Substitutions in a nanobody against a bacterial hotdog fold thioesterase

The target was a bacterial hotdog fold thioesterase: MSQTNIDLLWKTIRDPHAKNMVDHLGISIDYIGTDAIRGSMPVDERTKQPYGLLHGGASVAFAETLASFGSIVHLDAATEMGVGLEINANHLRSATSGRVLGEAKPIHVGRKTQVWVIEIKNEEGKLVCTSRCTIAVVPRR

The starting nanobody, numbered sequentially rather than by an antibody scheme, was: QVQLQESGGGLVQAGGSLRLSCAASGSIISGNAAGWYRQAPGKQREFVAISNDEYAAYAGSVKGRFTISRDNAKNTVYLQMNSLEPEDTAVYYCNVIIKGRRYWGQGTQVTVSA

All structures and outcomes described here were predicted by computer, and none was measured in an experiment.

The first step was Tyr55→Met in the binder's CDR2, where the tyrosine had rested against target Leu101. The substitution was expected to enhance affinity, and the variant became the reference, the best design so far on which further substitutions were made. Methionine kept the Leu101 contact, and binder Asn52 gained a hydrogen bond to the backbone of target Glu123. A slimmer, more flexible side chain may have let the loop settle closer.

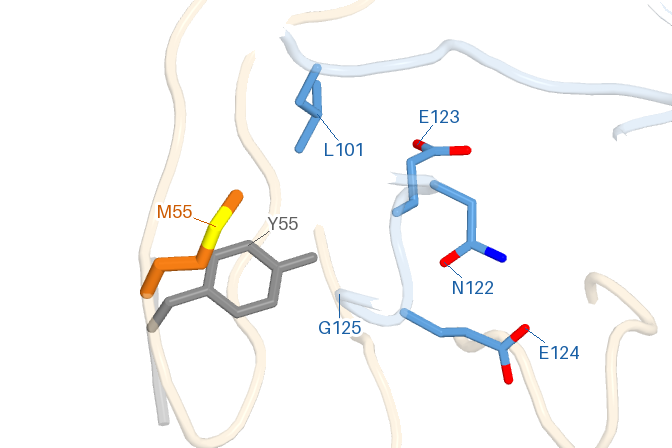
Tyr55→Met near target Leu101 and Glu123, with the old side chain in gray, the new one in orange and target residues in blue. The close-ups each come from a single predicted structure, whose polar contacts are dashed; the text follows the consensus of the predictions, so the two can differ.

Next came Ala56→Ile, at a neighboring position with no consistent target contact. This too was expected to enhance affinity, and it was carried forward. Isoleucine found no steady partner either, so contacts did not explain the gain. Its branched side chain, which favors an extended backbone, may have steadied this stretch of CDR2.

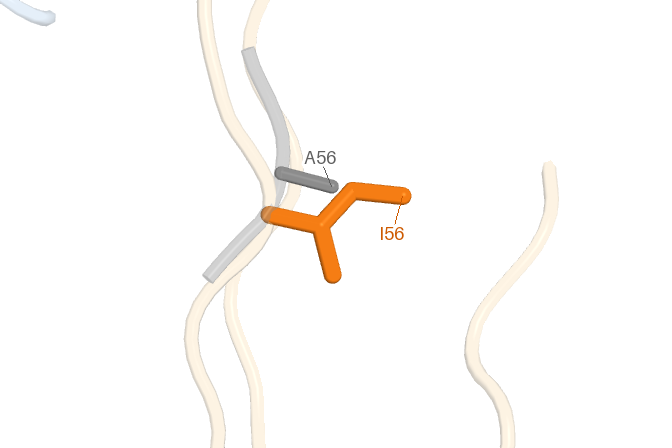
Ala56→Ile, with no target residue close enough to be drawn.

In CDR3, Arg102→Leu replaced an arginine that formed a salt bridge with target Glu123. A large reduction in affinity was expected, and the reference stayed as it was. The variant could not be placed reliably on the target. Leucine cannot pair with a carboxylate, so the missing positive charge was a likely cause.

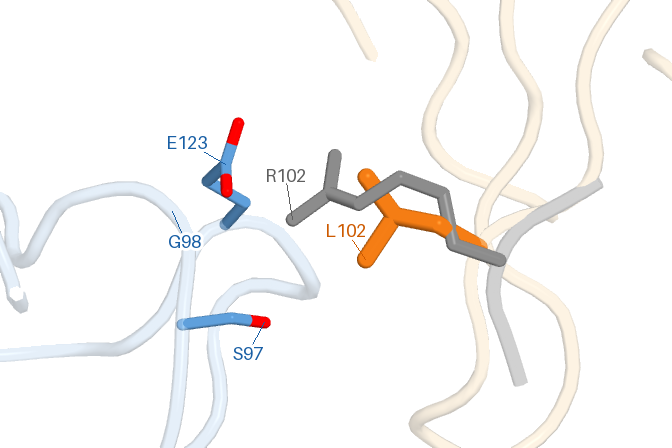
Arg102→Leu laid onto the earlier design's pose, near target Ser97, Gly98 and Glu123.

Ile50→Leu/Tyr58→Leu changed two CDR2 residues: Ile50 had leaned on target Glu123, and Tyr58 had only grazed target Asp30. The pair was expected to enhance affinity and entered the reference. Leu50 touched target Leu101 as well as Glu123, while the backbone of Leu58 hydrogen bonded to target Ser28 and Asp30.

Elsewhere, binder Met55 reached target Arg38, binder Lys63 bonded to Ser28, and binder Ala33 shifted from target Glu124 to Glu123. Binder Tyr37 lost its hydrogen bond to Glu123, and binder Ala57 eased away from Leu101. The gain may have come from this broad resettling, and neither substitution could be credited alone.

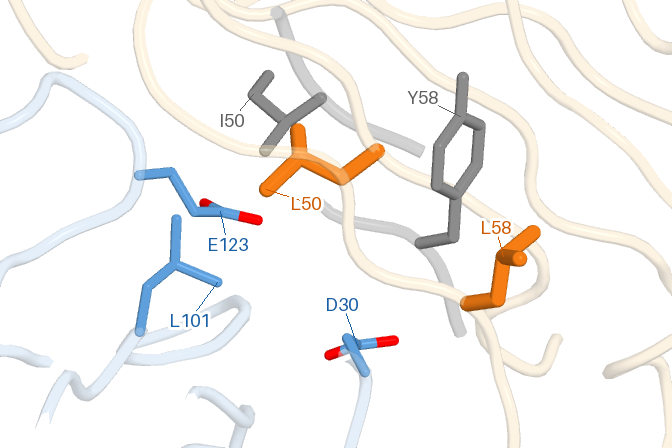
Ile50→Leu/Tyr58→Leu with target Asp30, Leu101 and Glu123.

Leu50→Trp/Leu58→Ile revisited both leucines, one lying against target Leu101 and Glu123, the other bonded through its backbone to Ser28 and Asp30. This combination was expected to reduce affinity sharply and was dropped. No dependable bound arrangement emerged. Tryptophan may have been too bulky for position 50, although its effect could not be separated from that of Ile58.

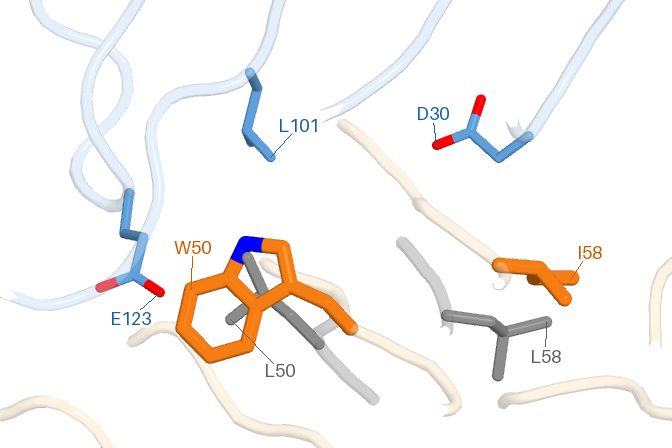
Leu50→Trp/Leu58→Ile with target Asp30, Leu101 and Glu123.

Leu58→Phe then changed only the residue whose backbone held target Ser28 and Asp30. Predicted affinity was about the same, so leucine stayed. Phenylalanine preserved those hydrogen bonds, suggesting that the main chain mattered more here than the shape of the side chain.

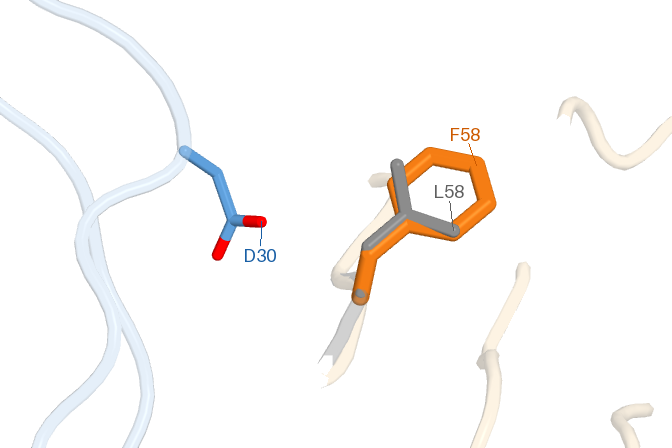
Leu58→Phe beside target Asp30.

Ala57→Tyr enlarged a CDR2 residue that lightly brushed target Asp30, Ser40 and Leu101. It was expected to reduce affinity and was not kept. Tyrosine lay against Leu101, and several contacts rearranged. Binder Tyr37 and Gly60 gained hydrogen bonds to target Glu123 and Asp30, respectively, but binder Met55 lost target Arg38 and binder Leu58 lost Ser28. Making room for the ring probably nudged the nanobody into a less favorable position.

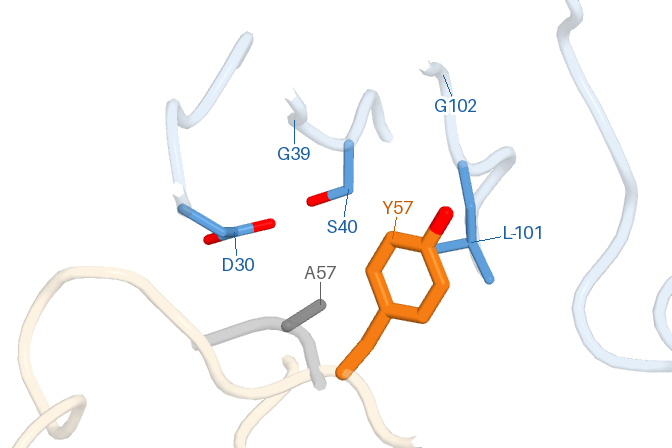
Ala57→Tyr among target Asp30, Ser40 and Leu101.

Leu50→Tyr/Arg102→Gln altered two binder residues that met target Glu123, the leucine by packing and the arginine by a salt bridge. Affinity was expected to fall steeply, and the reference was retained. The prediction gave no trustworthy placement. Losing the charge at position 102 might have been enough, given the earlier leucine result, though a ring at position 50 could have added crowding.

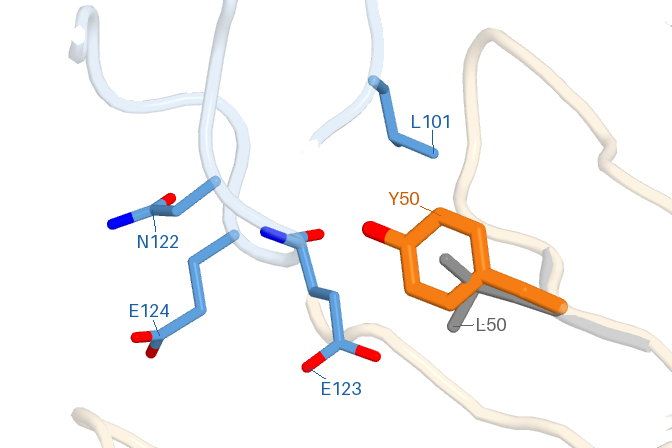
Leu50→Tyr laid onto the earlier design's pose, near target Leu101, Glu123 and Glu124.

Met55→Arg replaced the methionine lying against target Arg38 and Leu101. The substitution was expected to enhance affinity, and this variant became the reference. Arg55 still touched Arg38 and, in place of the Leu101 contact, hydrogen bonded to the backbone of target Gly39 and Gly102. Binder Lys63 switched its bond from target Ser28 to the Asp30 backbone, while binder Leu58 lost Ser28 and binder Ala33 left target Glu123. Arginine's long reach and ability to donate hydrogen bonds to backbone carbonyls probably outweighed the cost of sitting beside another positive charge.

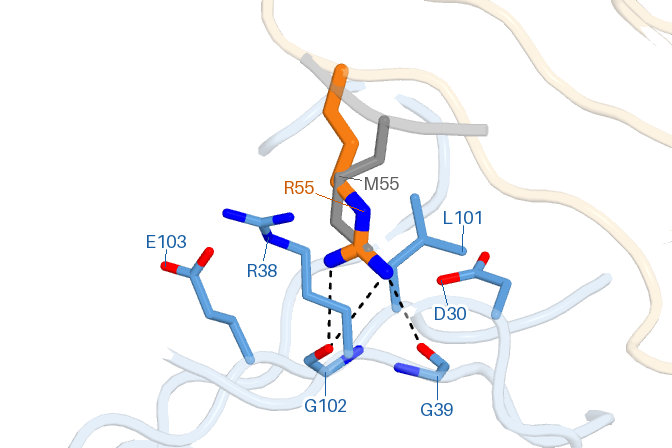
Met55→Arg with target Arg38, Gly39, Leu101 and Gly102.

Leu50→Ile restored the starting residue where leucine touched target Leu101 and Glu123. Little change in affinity was expected, and the reference kept leucine. Isoleucine reached both partners, and binder Ala33 picked up target Glu124. Either of these similarly sized aliphatic side chains seemed to fit.

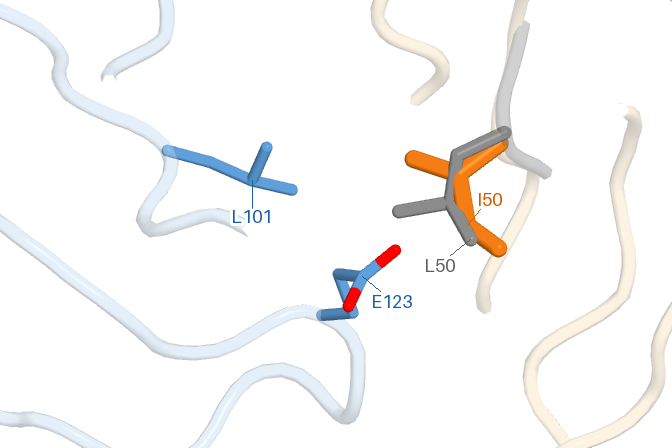
Leu50→Ile with target Leu101 and Glu123.

Leu58→Tyr was another reversion, at a residue now bonded through its backbone to target Asp30. It left predicted affinity essentially unchanged and was not adopted. The backbone bond persisted, and binder Tyr37 regained its hydrogen bond to target Glu123. As with phenylalanine, the side chain appeared to matter little. Thus neither of the leucines introduced together seemed individually necessary in this reference.

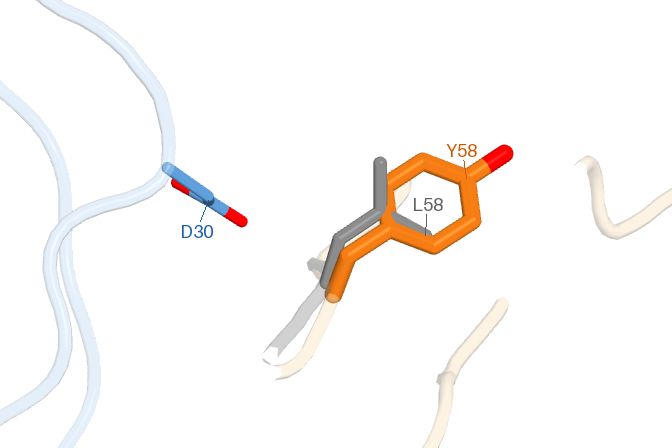
Leu58→Tyr beside target Asp30.

Ile56→Pro changed a CDR2 residue that by now just skimmed target Asp30. Reduced affinity was expected, so isoleucine remained. Proline made the same faint contact and binder Glu54 came to rest against target Lys121, but neighboring binder Arg55 lost its bond to target Gly39. Proline's constrained backbone may have distorted the segment that aimed the arginine.

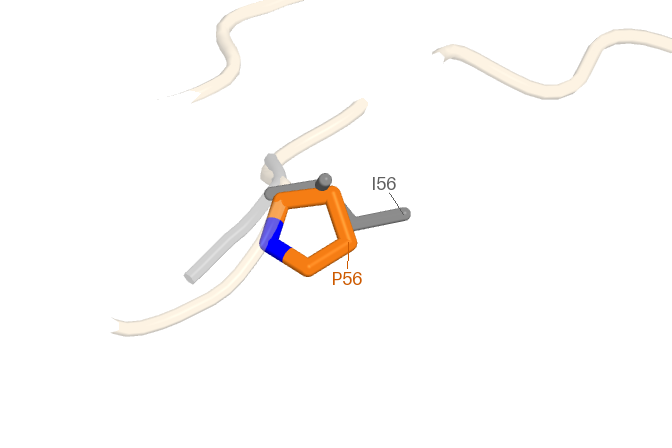
Ile56→Pro, with no target residue near enough to appear.

Back in CDR3, Ile97→Gln replaced a side chain nestled against target Glu123 and Glu124. The change was expected to reduce affinity and was set aside. Glutamine made only glancing contact with the glutamates, and binder Leu58 and Lys63 lost their hydrogen bonds to target Asp30. Glutamate has a nonpolar stem beneath its charged tip, and isoleucine probably fitted such a surface better than a flexible polar residue did.

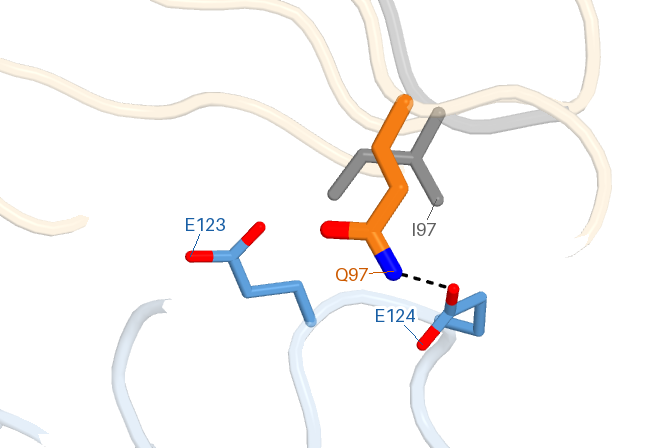
Ile97→Gln with target Glu123 and Glu124.

Gly100→Leu added a side chain where the CDR3 backbone hydrogen bonded to target Glu124. Predicted affinity dropped, and glycine was kept. Leucine lost the bond and hardly met Glu124. Glycine can adopt backbone angles that other residues disfavor, and the loop may have needed that freedom.

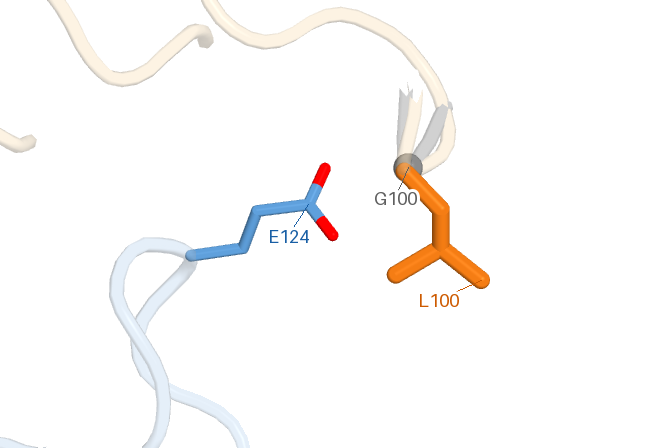
Gly100→Leu beside target Glu124.

Leu50→Pro/Asn52→Ile replaced the CDR2 leucine touching target Leu101 and Glu123 and the asparagine bonded to the Glu123 backbone. Together they were expected to reduce affinity greatly, and neither was carried forward. The bound position was too uncertain to read contacts from. Isoleucine's side chain cannot make asparagine's hydrogen bond, and proline could have disrupted the binder's strand, so either or both might have been responsible.

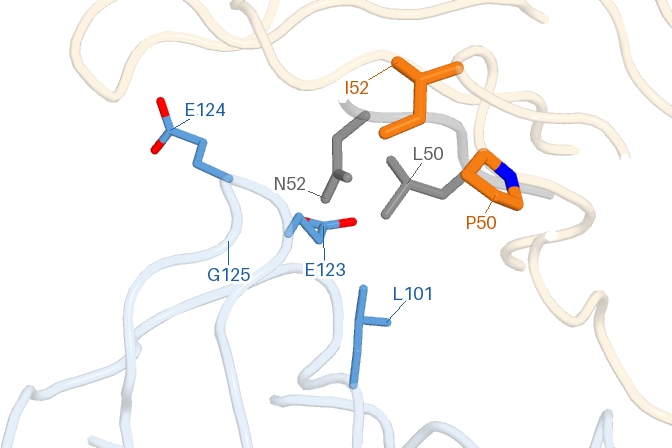
Leu50→Pro/Asn52→Ile laid onto the earlier design's pose, near target Leu101, Glu123, Glu124 and Gly125.

Arg55→Gln shortened and neutralized the binder side chain that touched target Arg38 and bonded to Gly39 and Gly102. This step was expected to reduce affinity, and arginine stayed. Glutamine lay against target Leu101 without those bonds, and the surrounding contacts returned to the pattern seen with methionine. Polarity alone was apparently insufficient without arginine's length and guanidinium tip.

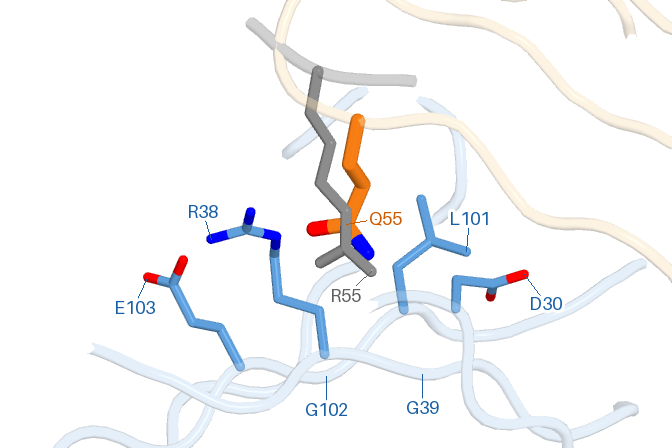
Arg55→Gln with target Arg38, Gly39, Leu101 and Gly102.

The best design overall carried Ile50→Leu/Tyr55→Arg/Ala56→Ile/Tyr58→Leu. Its interface was predicted with confidence, and its expected affinity was far higher than that of the starting nanobody.

Its sequence was: QVQLQESGGGLVQAGGSLRLSCAASGSIISGNAAGWYRQAPGKQREFVALSNDERIALAGSVKGRFTISRDNAKNTVYLQMNSLEPEDTAVYYCNVIIKGRRYWGQGTQVTVSA

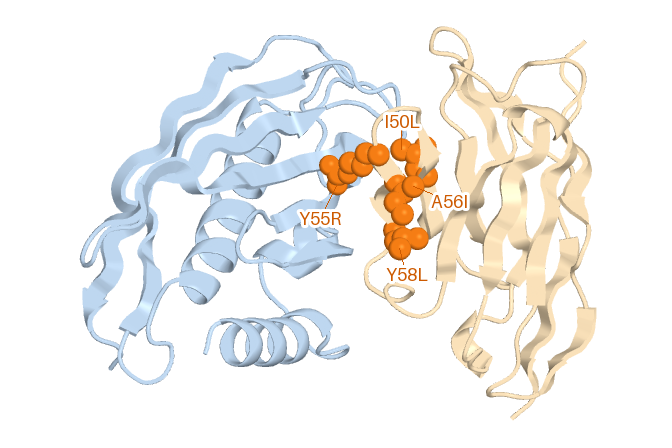
The whole final complex, with the target in pale blue, the binder in pale orange and side chains that differ from the start as orange spheres.

The predictions favored a binder that surrounded target Glu123 and Glu124 with complementary chemistry. That meant a positively charged Arg102 for the salt bridge, a hydrophobic Ile97 for packing, and a flexible Gly100 for a backbone hydrogen bond. Leucine or isoleucine at binder position 50 spanned target Leu101 and Glu123, and binder Asn52 bonded to the Glu123 backbone, although it was never changed alone.

Along the target's strands, the predictions favored arginine at binder position 55 to reach the backbone of target Gly39 and Gly102, with isoleucine at 56 as a probable support and a small residue at 57. Position 58 bonded to target Asp30 through its backbone and accepted leucine, phenylalanine or tyrosine. Binder Phe47, Glu54, Gly60 and Lys63 also met target Arg99, Lys121, Ser28 and Asp30, respectively, but were never varied.

The changes to avoid, by these predictions, were removing the binder's charge at 102, placing glutamine at 55 or 97, adding bulk at 57 or 100, and putting proline at 56. Aromatic residues and proline at 50 also looked risky, though they were tried only alongside other substitutions.